Scientist: The target is 3-keto-L-gulonate-6-phosphate decarboxylase UlaD, from Enterobacterales.

Target sequence: MLQVALDNQTMSDAYATTRLIADEVDIIEVGTILCVGEGVRAVRDLKALYPDKIVLADAKIADAGKILSRMCFEANADWVTVICCADINTAKGALEVAKEFGGDLQLN

Starting nanobody, numbered sequentially: QVQLQESGGGLVQAGGSLRLSCAASGNTSSIYFMGWYRQAPGKEREFVAGIIEEITRYADSVKGRFTISRDNAKNTVYLQMNSLKPEDTAVYYCAADAFGVRGRYWGQGTQVTVSS

A model of the two together, with the target as the first chain:
């Protein structure tokens, strides 16, 4: 499986990149910079236009695992990242939400 | 609540053209995505085309033949289908996503049949 990271600050730049390479990748990662710059709308909009791709929200969750993961999964993320050094309860909370939505976690 | 009504389906010979329309009604101000899916007999529903603002995306199987467009004043999205092939035969569904709504709105579908 091939993955691309969209580390853009804006949706306009993210769309420009995605248009060029989407046909060649299986996973579209909404990078942490894009998550901060545009919020979870970046996840929602990209998944709406690319429903056949895996959309990974690279939120790098370090705390508030249930809340942050829920924001991403409600925006239709397939996968969400949690920092590998996060407290076990943060990872467990995020995993519980992932199971609710049929998604998964990725540990960084 | 959003209601979606498709129109424009029918029977057409291969190589022909059809234009599908989908009119949205109800609380349409929150719609950010509109698009088209299709489902052939015995197959899963598949993405055809979508539009957010002016950004469009097409499935590989329809690129260059189908064009999605929207008329914001009428809350309507269109799918112009050119160079139709028998494998385009399916029920075509309009889809819409709205802010603050979990899930997706679907139309009832319109049949497109392409004869060889």
């Amino acid at each position: 499986m091939l993955q691309v990271a969209l580390d853009n600050q804006t949706m306009s730049d993210a769309y420009a990149t995605t248009r060029l390479i989407a046909d060649e990748v299986d996973i579209i990662e909404v990078g942490t910079i894009l998550c901060v710059g545009e919020g979870v709308r970046a996840v929602r909009d990209l998944k709406a236009l690319y429903p056949d791709k895996i959309v990974l929200a690279d939120a790098k969750i370090a705390d508030a695992g249930k809340i942050l993961s829920r924001m991403c999964f409600e925006a239709n993320a397939d996968w969400v990242t949690v920092i590998c050094c996060a407290d076990i309860n943060t990872a467990k909370g995020a995993l519980e939400v992932a199971k609710e939505f049929g998604g998964d976690l990725q540990l960084n | 609540q959003v209601q979606l009504q498709e129109s424009g389906g029918g029977l057409v010979q291969a190589g022909g053209s059809l234009r599908l329309s989908c009119a949205a009604s109800g609380n349409t101000s929150s719609i950010y995505f509109m698009g088209w899916y299709r489902q052939a007999p015995g197959k899963e529903r598949e993405f055809v085309a979508g539009i957010i603002e002016e950004i469009t995306r097409y499935a590989d199987s329809v690129k260059g033949r189908f064009t999605i467009s929207r008329d914001n004043a009428k809350n309507t999205v269109y799918l112009q289908m050119n160079s139709l092939k028998p494998e385009d035969t399916a029920v075509y569904y309009c889809a819409a996503d709205a802010f603050g709504v979990r899930g997706r709105y679907w139309g009832q579908g319109t049949q497109v049949t392409v004869s060889s």

Colleague: All structures and binding outcomes here are computed rather than measured.

Scientist: What happens with tyrosine in place of both Gly100 and Arg102 in the binder's CDR3?

Colleague: The predicted effect is neutral, so the parent sequence stays. Position 100 makes no lasting contact either way. Arg102 rests against the target's Phe101, whereas its replacement only grazes the target's Glu74.

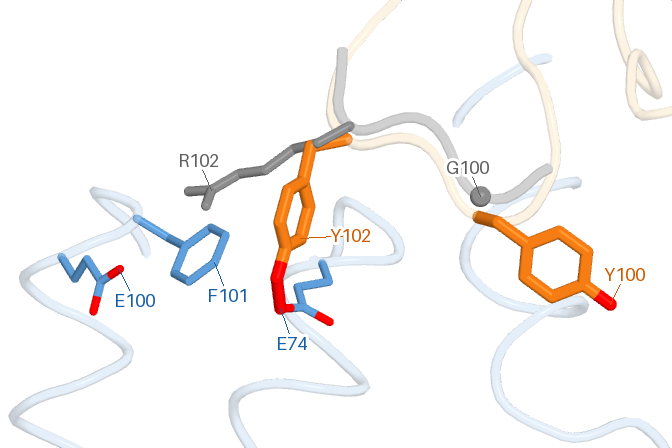
Tyrosines in place of Gly100 and Arg102 near target Glu74 and Phe101, with old side chains gray, new ones orange and target residues blue. Each close-up shows one of several predicted models, with close polar atoms joined by dashes; the text follows the consensus of the predictions, so the two can differ.

Scientist: And asparagine in place of Gly50 in CDR2, with tyrosine in place of Phe99 in CDR3?

Colleague: That variant ranks lower. Asn50 hydrogen-bonds to the backbone of target Leu49, and Tyr99 lies against target Arg44, residues their predecessors only brush. But binder Phe47 loses target Pro51, and binder Arg57 loses its salt bridge to target Asp52, which may outweigh the gains.

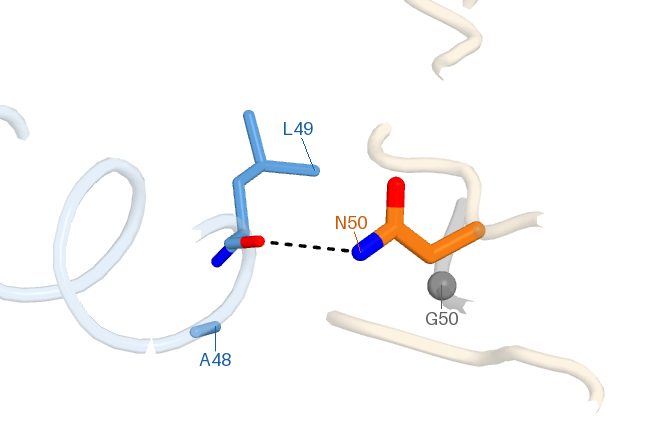
Asparagine in place of Gly50, beside target Ala48 and Leu49.

Scientist: What about leucine in place of Tyr32 in CDR1, with glutamine in place of Gly50?

Colleague: The calculation strongly disfavors it and finds no reliable binding arrangement. Removing the ring that meets target Arg44 could hurt, as could crowding target Leu49 with glutamine.

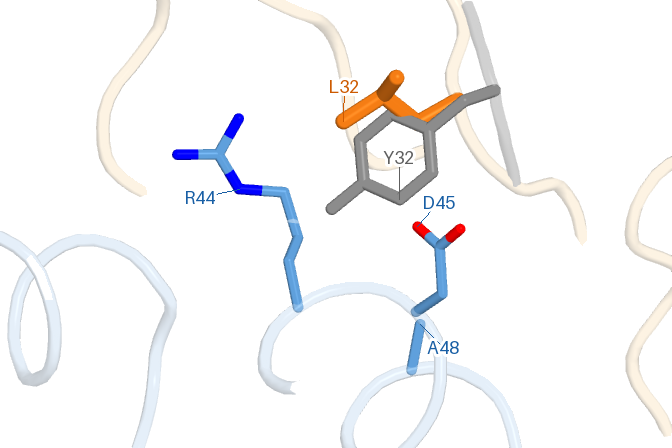
Leucine in place of Tyr32, overlaid on the parent's pose near target Arg44, Asp45 and Ala48.

Scientist: How does aspartate in place of Glu53 in CDR2 fare?

Colleague: It ranks level with the parent sequence and is not kept. The charge is preserved, and neither side chain steadily touches the target.

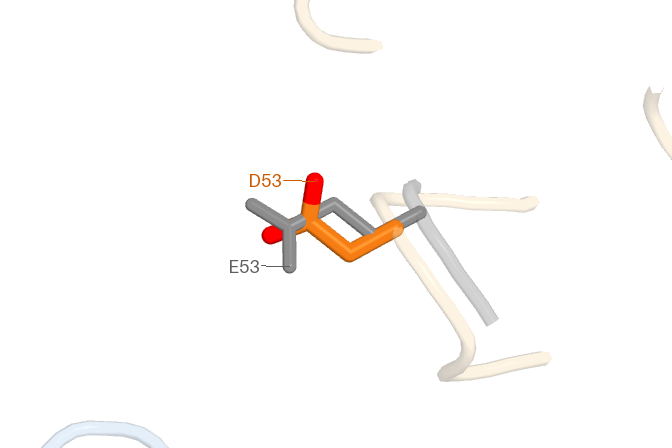
Aspartate in place of Glu53, with no target residue close enough to draw.

Scientist: And valine in place of Phe33 in CDR1, with leucine in place of Ile55 in CDR2?

Colleague: The predicted effect is strongly negative, and the binder's placement becomes uncertain. In the parent sequence, Phe33 covers target Ala48 and Leu49, while Ile55 meets target Tyr15. Valine may be too small to replace the ring, though either change could be responsible.

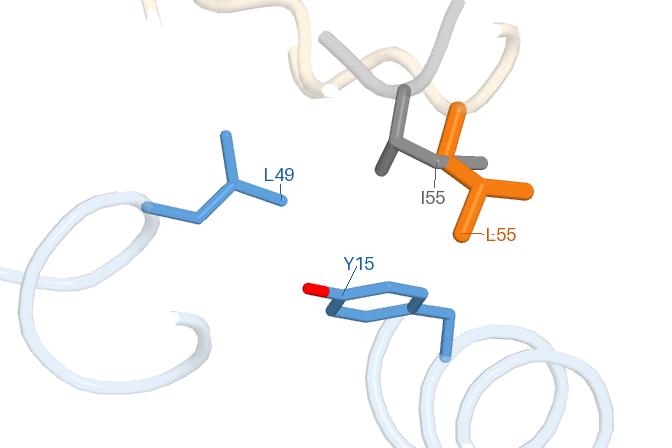
Leucine in place of Ile55, near target Tyr15 and Leu49.

Scientist: What about valine in place of Ile55, together with aspartate in place of Glu53?

Colleague: This ranks higher and becomes the parent sequence. Valine keeps isoleucine's contact with target Tyr15, and Asp53 makes no stable contact. Since aspartate alone is neutral, the smaller branched side chain probably accounts for the gain, although the contacts don't show why.

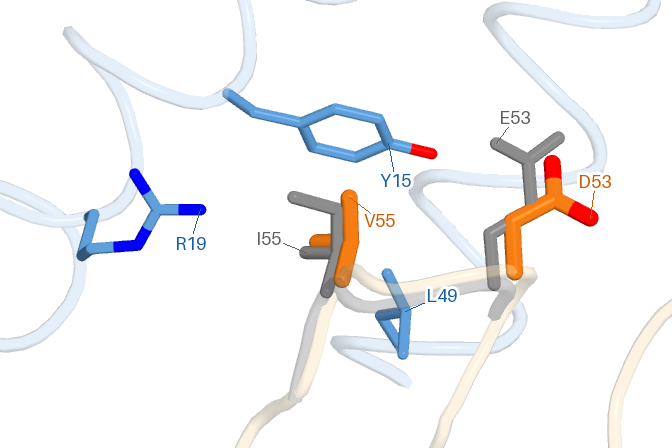
Valine in place of Ile55 and aspartate in place of Glu53, with target Tyr15, Arg19 and Leu49.

Scientist: Suppose CDR3 has proline in place of both Gly103 and Arg104?

Colleague: The pair is predicted to stabilize the complex, and both carry forward. Neither proline holds onto the target, and Arg104's faint touch on target Ala48 disappears, so contacts offer no explanation. Proline restricts backbone motion and might hold the loop in a suitable shape.

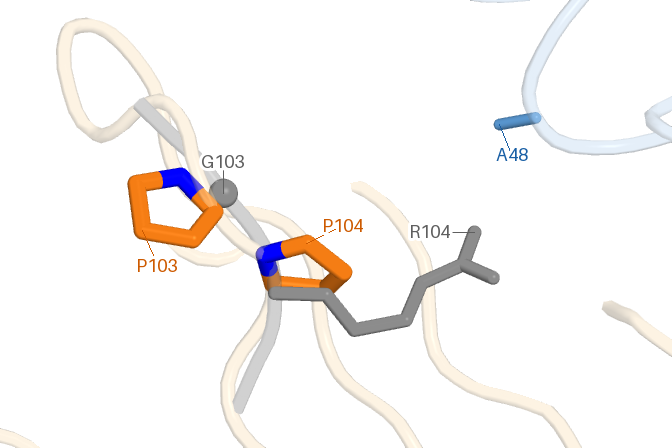
Prolines in place of Gly103 and Arg104, with target Ala48.

Scientist: What does leucine in place of Tyr32 do on its own?

Colleague: It ranks lower. Tyrosine lies against target Arg44, while leucine just skims target Arg41 and Asp45. The binder's CDR3 gains a salt bridge and backbone hydrogen bonds to that Arg44, but framework Tyr37 loses the contact it now has with target Pro51. A flat ring probably suits the arginine's planar, charged end better.

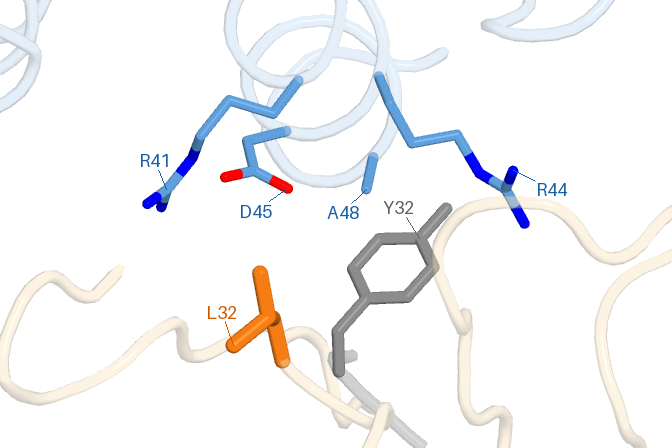
Leucine in place of Tyr32, near target Arg41, Arg44, Asp45 and Ala48.

Scientist: And tryptophan in place of Tyr32, with alanine in place of Arg57 in CDR2?

Colleague: That is predicted to destabilize the complex greatly. Tryptophan retains target Arg44 and also reaches Ala48. Alanine still touches target Leu49 and Tyr50, but cannot reproduce arginine's hydrogen bond to the Leu49 backbone or its salt bridge to Asp52. Binder Tyr37 and Arg102 lose contacts too. The missing polar bonds are a plausible cause, though tryptophan may contribute.

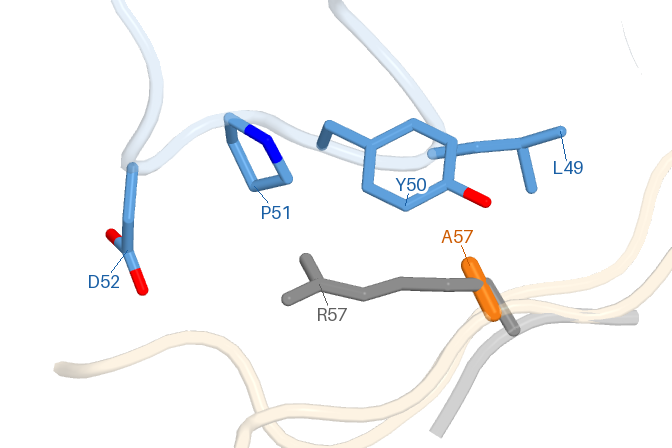
Alanine in place of Arg57, beside target Leu49, Tyr50, Pro51 and Asp52.

Scientist: How about tyrosine in place of both Phe33 and Phe99?

Colleague: The variant ranks far lower. Both rings keep their target partners, Ala48 and Leu49 for position 33 and Arg44 for position 99, and Tyr33 adds a hydrogen bond to the Ala48 backbone. Yet binder Tyr37 leaves target Pro51, suggesting that accommodating one or both hydroxyls shifts the fit.

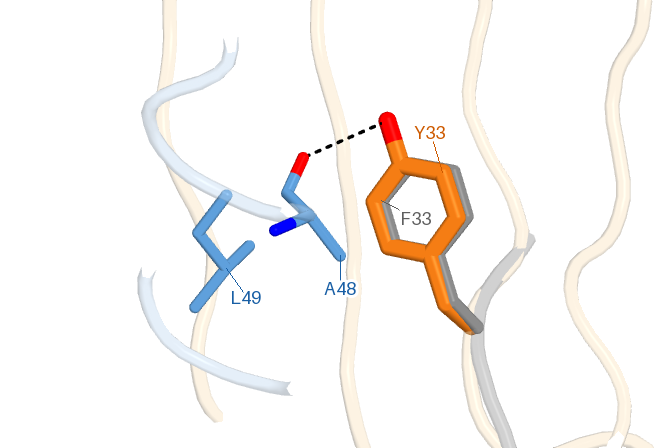
Tyrosine in place of Phe33, beside target Ala48 and Leu49.

Scientist: What about glutamate in place of Phe99, with isoleucine in place of Arg102?

Colleague: The calculation has no real preference, so the parent sequence stands. Glutamate trades ring packing against target Arg44 for a salt bridge. Isoleucine gives up target Phe101 and only brushes Glu74 and Asn76. Both changes may be harmless, or they may cancel.

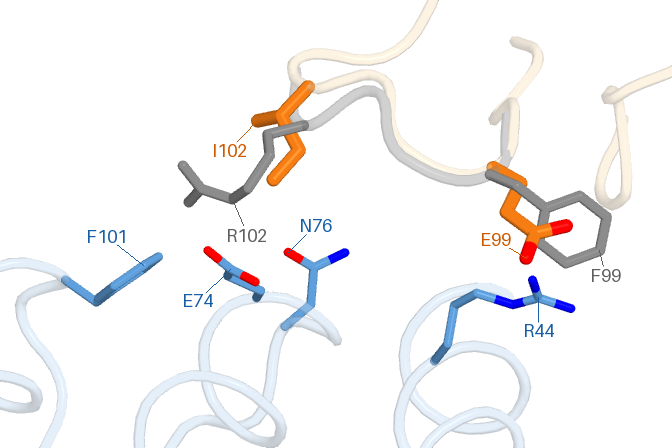
Glutamate in place of Phe99 and isoleucine in place of Arg102, with target Arg44, Glu74, Asn76 and Phe101.

Scientist: And leucine in place of Asp97 in CDR3?

Colleague: The predicted effect is positive, and leucine joins the parent sequence. Aspartate hardly reaches target Ala48, while leucine nestles against it, and binder Val55 gains contact with target Leu49. Alanine's methyl group offers a charge nothing to pair with, so a hydrophobic neighbor likely suits it better.

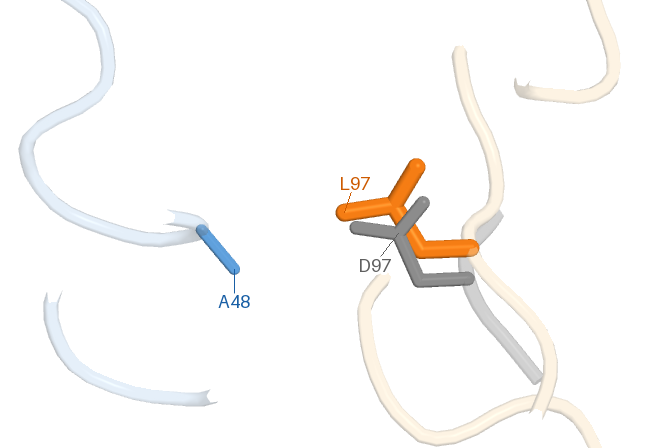
Leucine in place of Asp97, beside target Ala48.

Scientist: Suppose CDR2 has arginine in place of Gly50 and tyrosine in place of Ile52?

Colleague: This is heavily disfavored by the calculation, with no dependable model of the complex. In the parent sequence, Gly50 lies close to target Leu49, and Ile52 fits against target Asp45 and Leu49. The larger side chains may overfill that space.

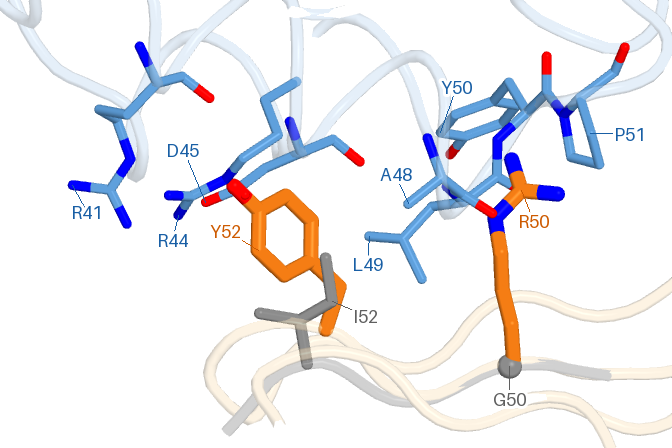
Arginine in place of Gly50 and tyrosine in place of Ile52, overlaid on the parent's pose near target Asp45, Ala48 and Leu49.

Scientist: What about asparagine in place of Ile52 alone?

Colleague: It ranks much lower. Asparagine touches and hydrogen-bonds to target Tyr15, but abandons isoleucine's contacts with target Asp45 and Leu49. The polar bond apparently cannot replace that close nonpolar fit.

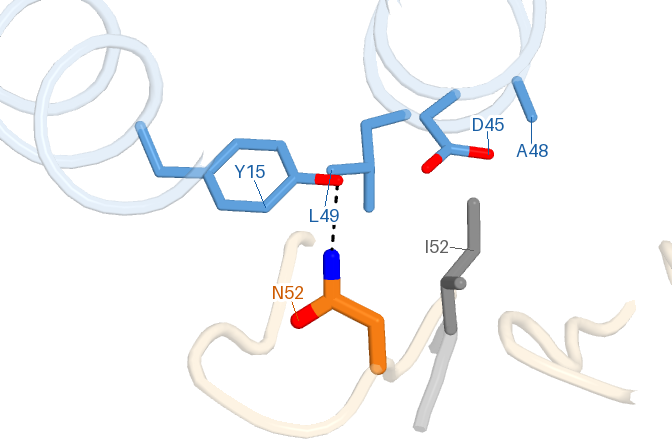
Asparagine in place of Ile52, with target Tyr15, Asp45, Ala48 and Leu49.

Scientist: And methionine in place of both Arg57 and Leu97?

Colleague: The predicted effect is sharply negative, and no trustworthy binding geometry emerges. Methionine has much of arginine's length but no charge for target Asp52 and no donor for the Leu49 backbone. That echoes the alanine variant, though altering Leu97's fit against target Ala48 may matter too.

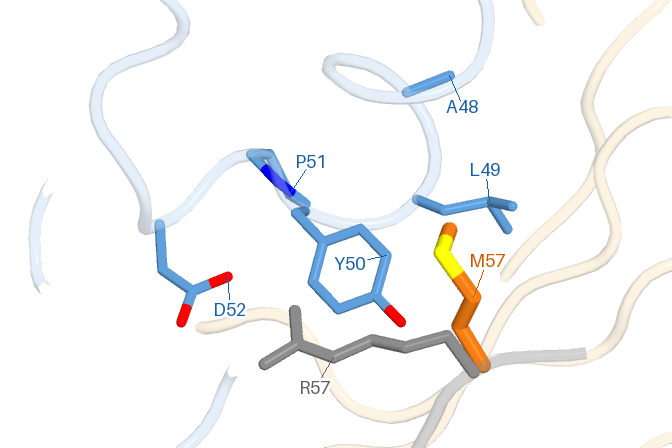
Methionine in place of Arg57, overlaid on the parent's pose near target Leu49, Tyr50 and Asp52.

Scientist: How about tyrosine in place of Phe33, with glutamate in place of Leu97?

Colleague: These are predicted to destabilize the complex severely. Tyr33 again keeps target Ala48 and Leu49 and bonds to the Ala48 backbone, while binder Tyr37 again loses target Pro51. Glutamate swaps leucine's packing for glancing contacts with target Ala48 and Asn76, returning a charge to a seemingly nonpolar spot. Either change could contribute.

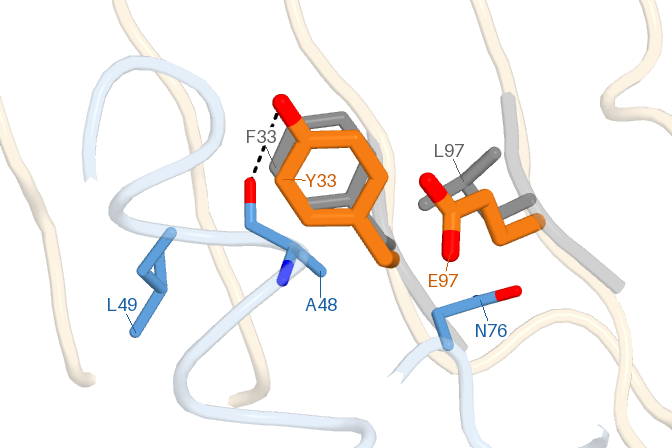
Tyrosine in place of Phe33 and glutamate in place of Leu97, with target Ala48, Leu49 and Asn76.

Scientist: Which design comes out best overall?

Colleague: The one carrying Asp53, Val55, Leu97, Pro103 and Pro104. It ranks far above the start, with a confidently predicted interface.

Its sequence: QVQLQESGGGLVQAGGSLRLSCAASGNTSSIYFMGWYRQAPGKEREFVAGIIDEVTRYADSVKGRFTISRDNAKNTVYLQMNSLKPEDTAVYYCAALAFGVRPPYWGQGTQVTVSS

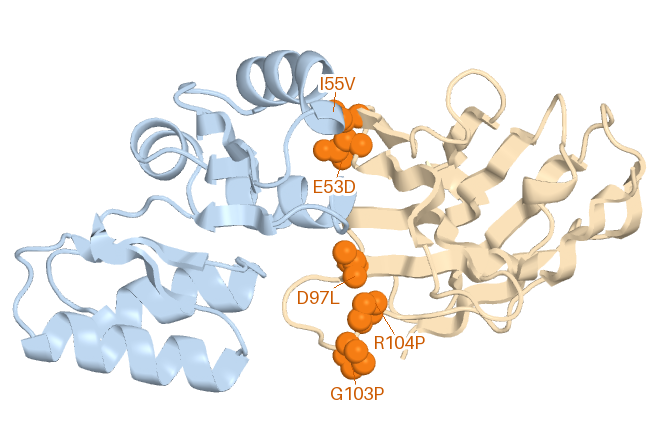
The final complex, with target pale blue, binder pale orange and side chains that differ from the start as orange spheres.

Scientist: What does this target want from a binder?

Colleague: The predictions favor nonpolar cover for the target helix bearing Ala48 and Leu49, supplied by binder Phe33, Ile52, Leu97 and Val55, which also meets target Tyr15. Binder rings Tyr32 and Phe99 lie against target Arg44, while Tyr37 and Phe47 meet target Pro51. Arginine at binder position 57 bonds to target Asp52 and the Leu49 backbone, and binder Lys63 pairs with target Asp23. The proline pair in CDR3 is also favored. Positions 53, 100 and 102 appear more tolerant, although binder Arg102 ends up hydrogen-bonding to the target around Glu74.

The predictions argue against leucine at binder position 32, asparagine at 52 and an acid at 97. Variants that enlarge Gly50 or replace Phe33 or Arg57 all rank lower too, though always with a second change. Above all, avoid buying a new hydrogen bond at the cost of the existing packing.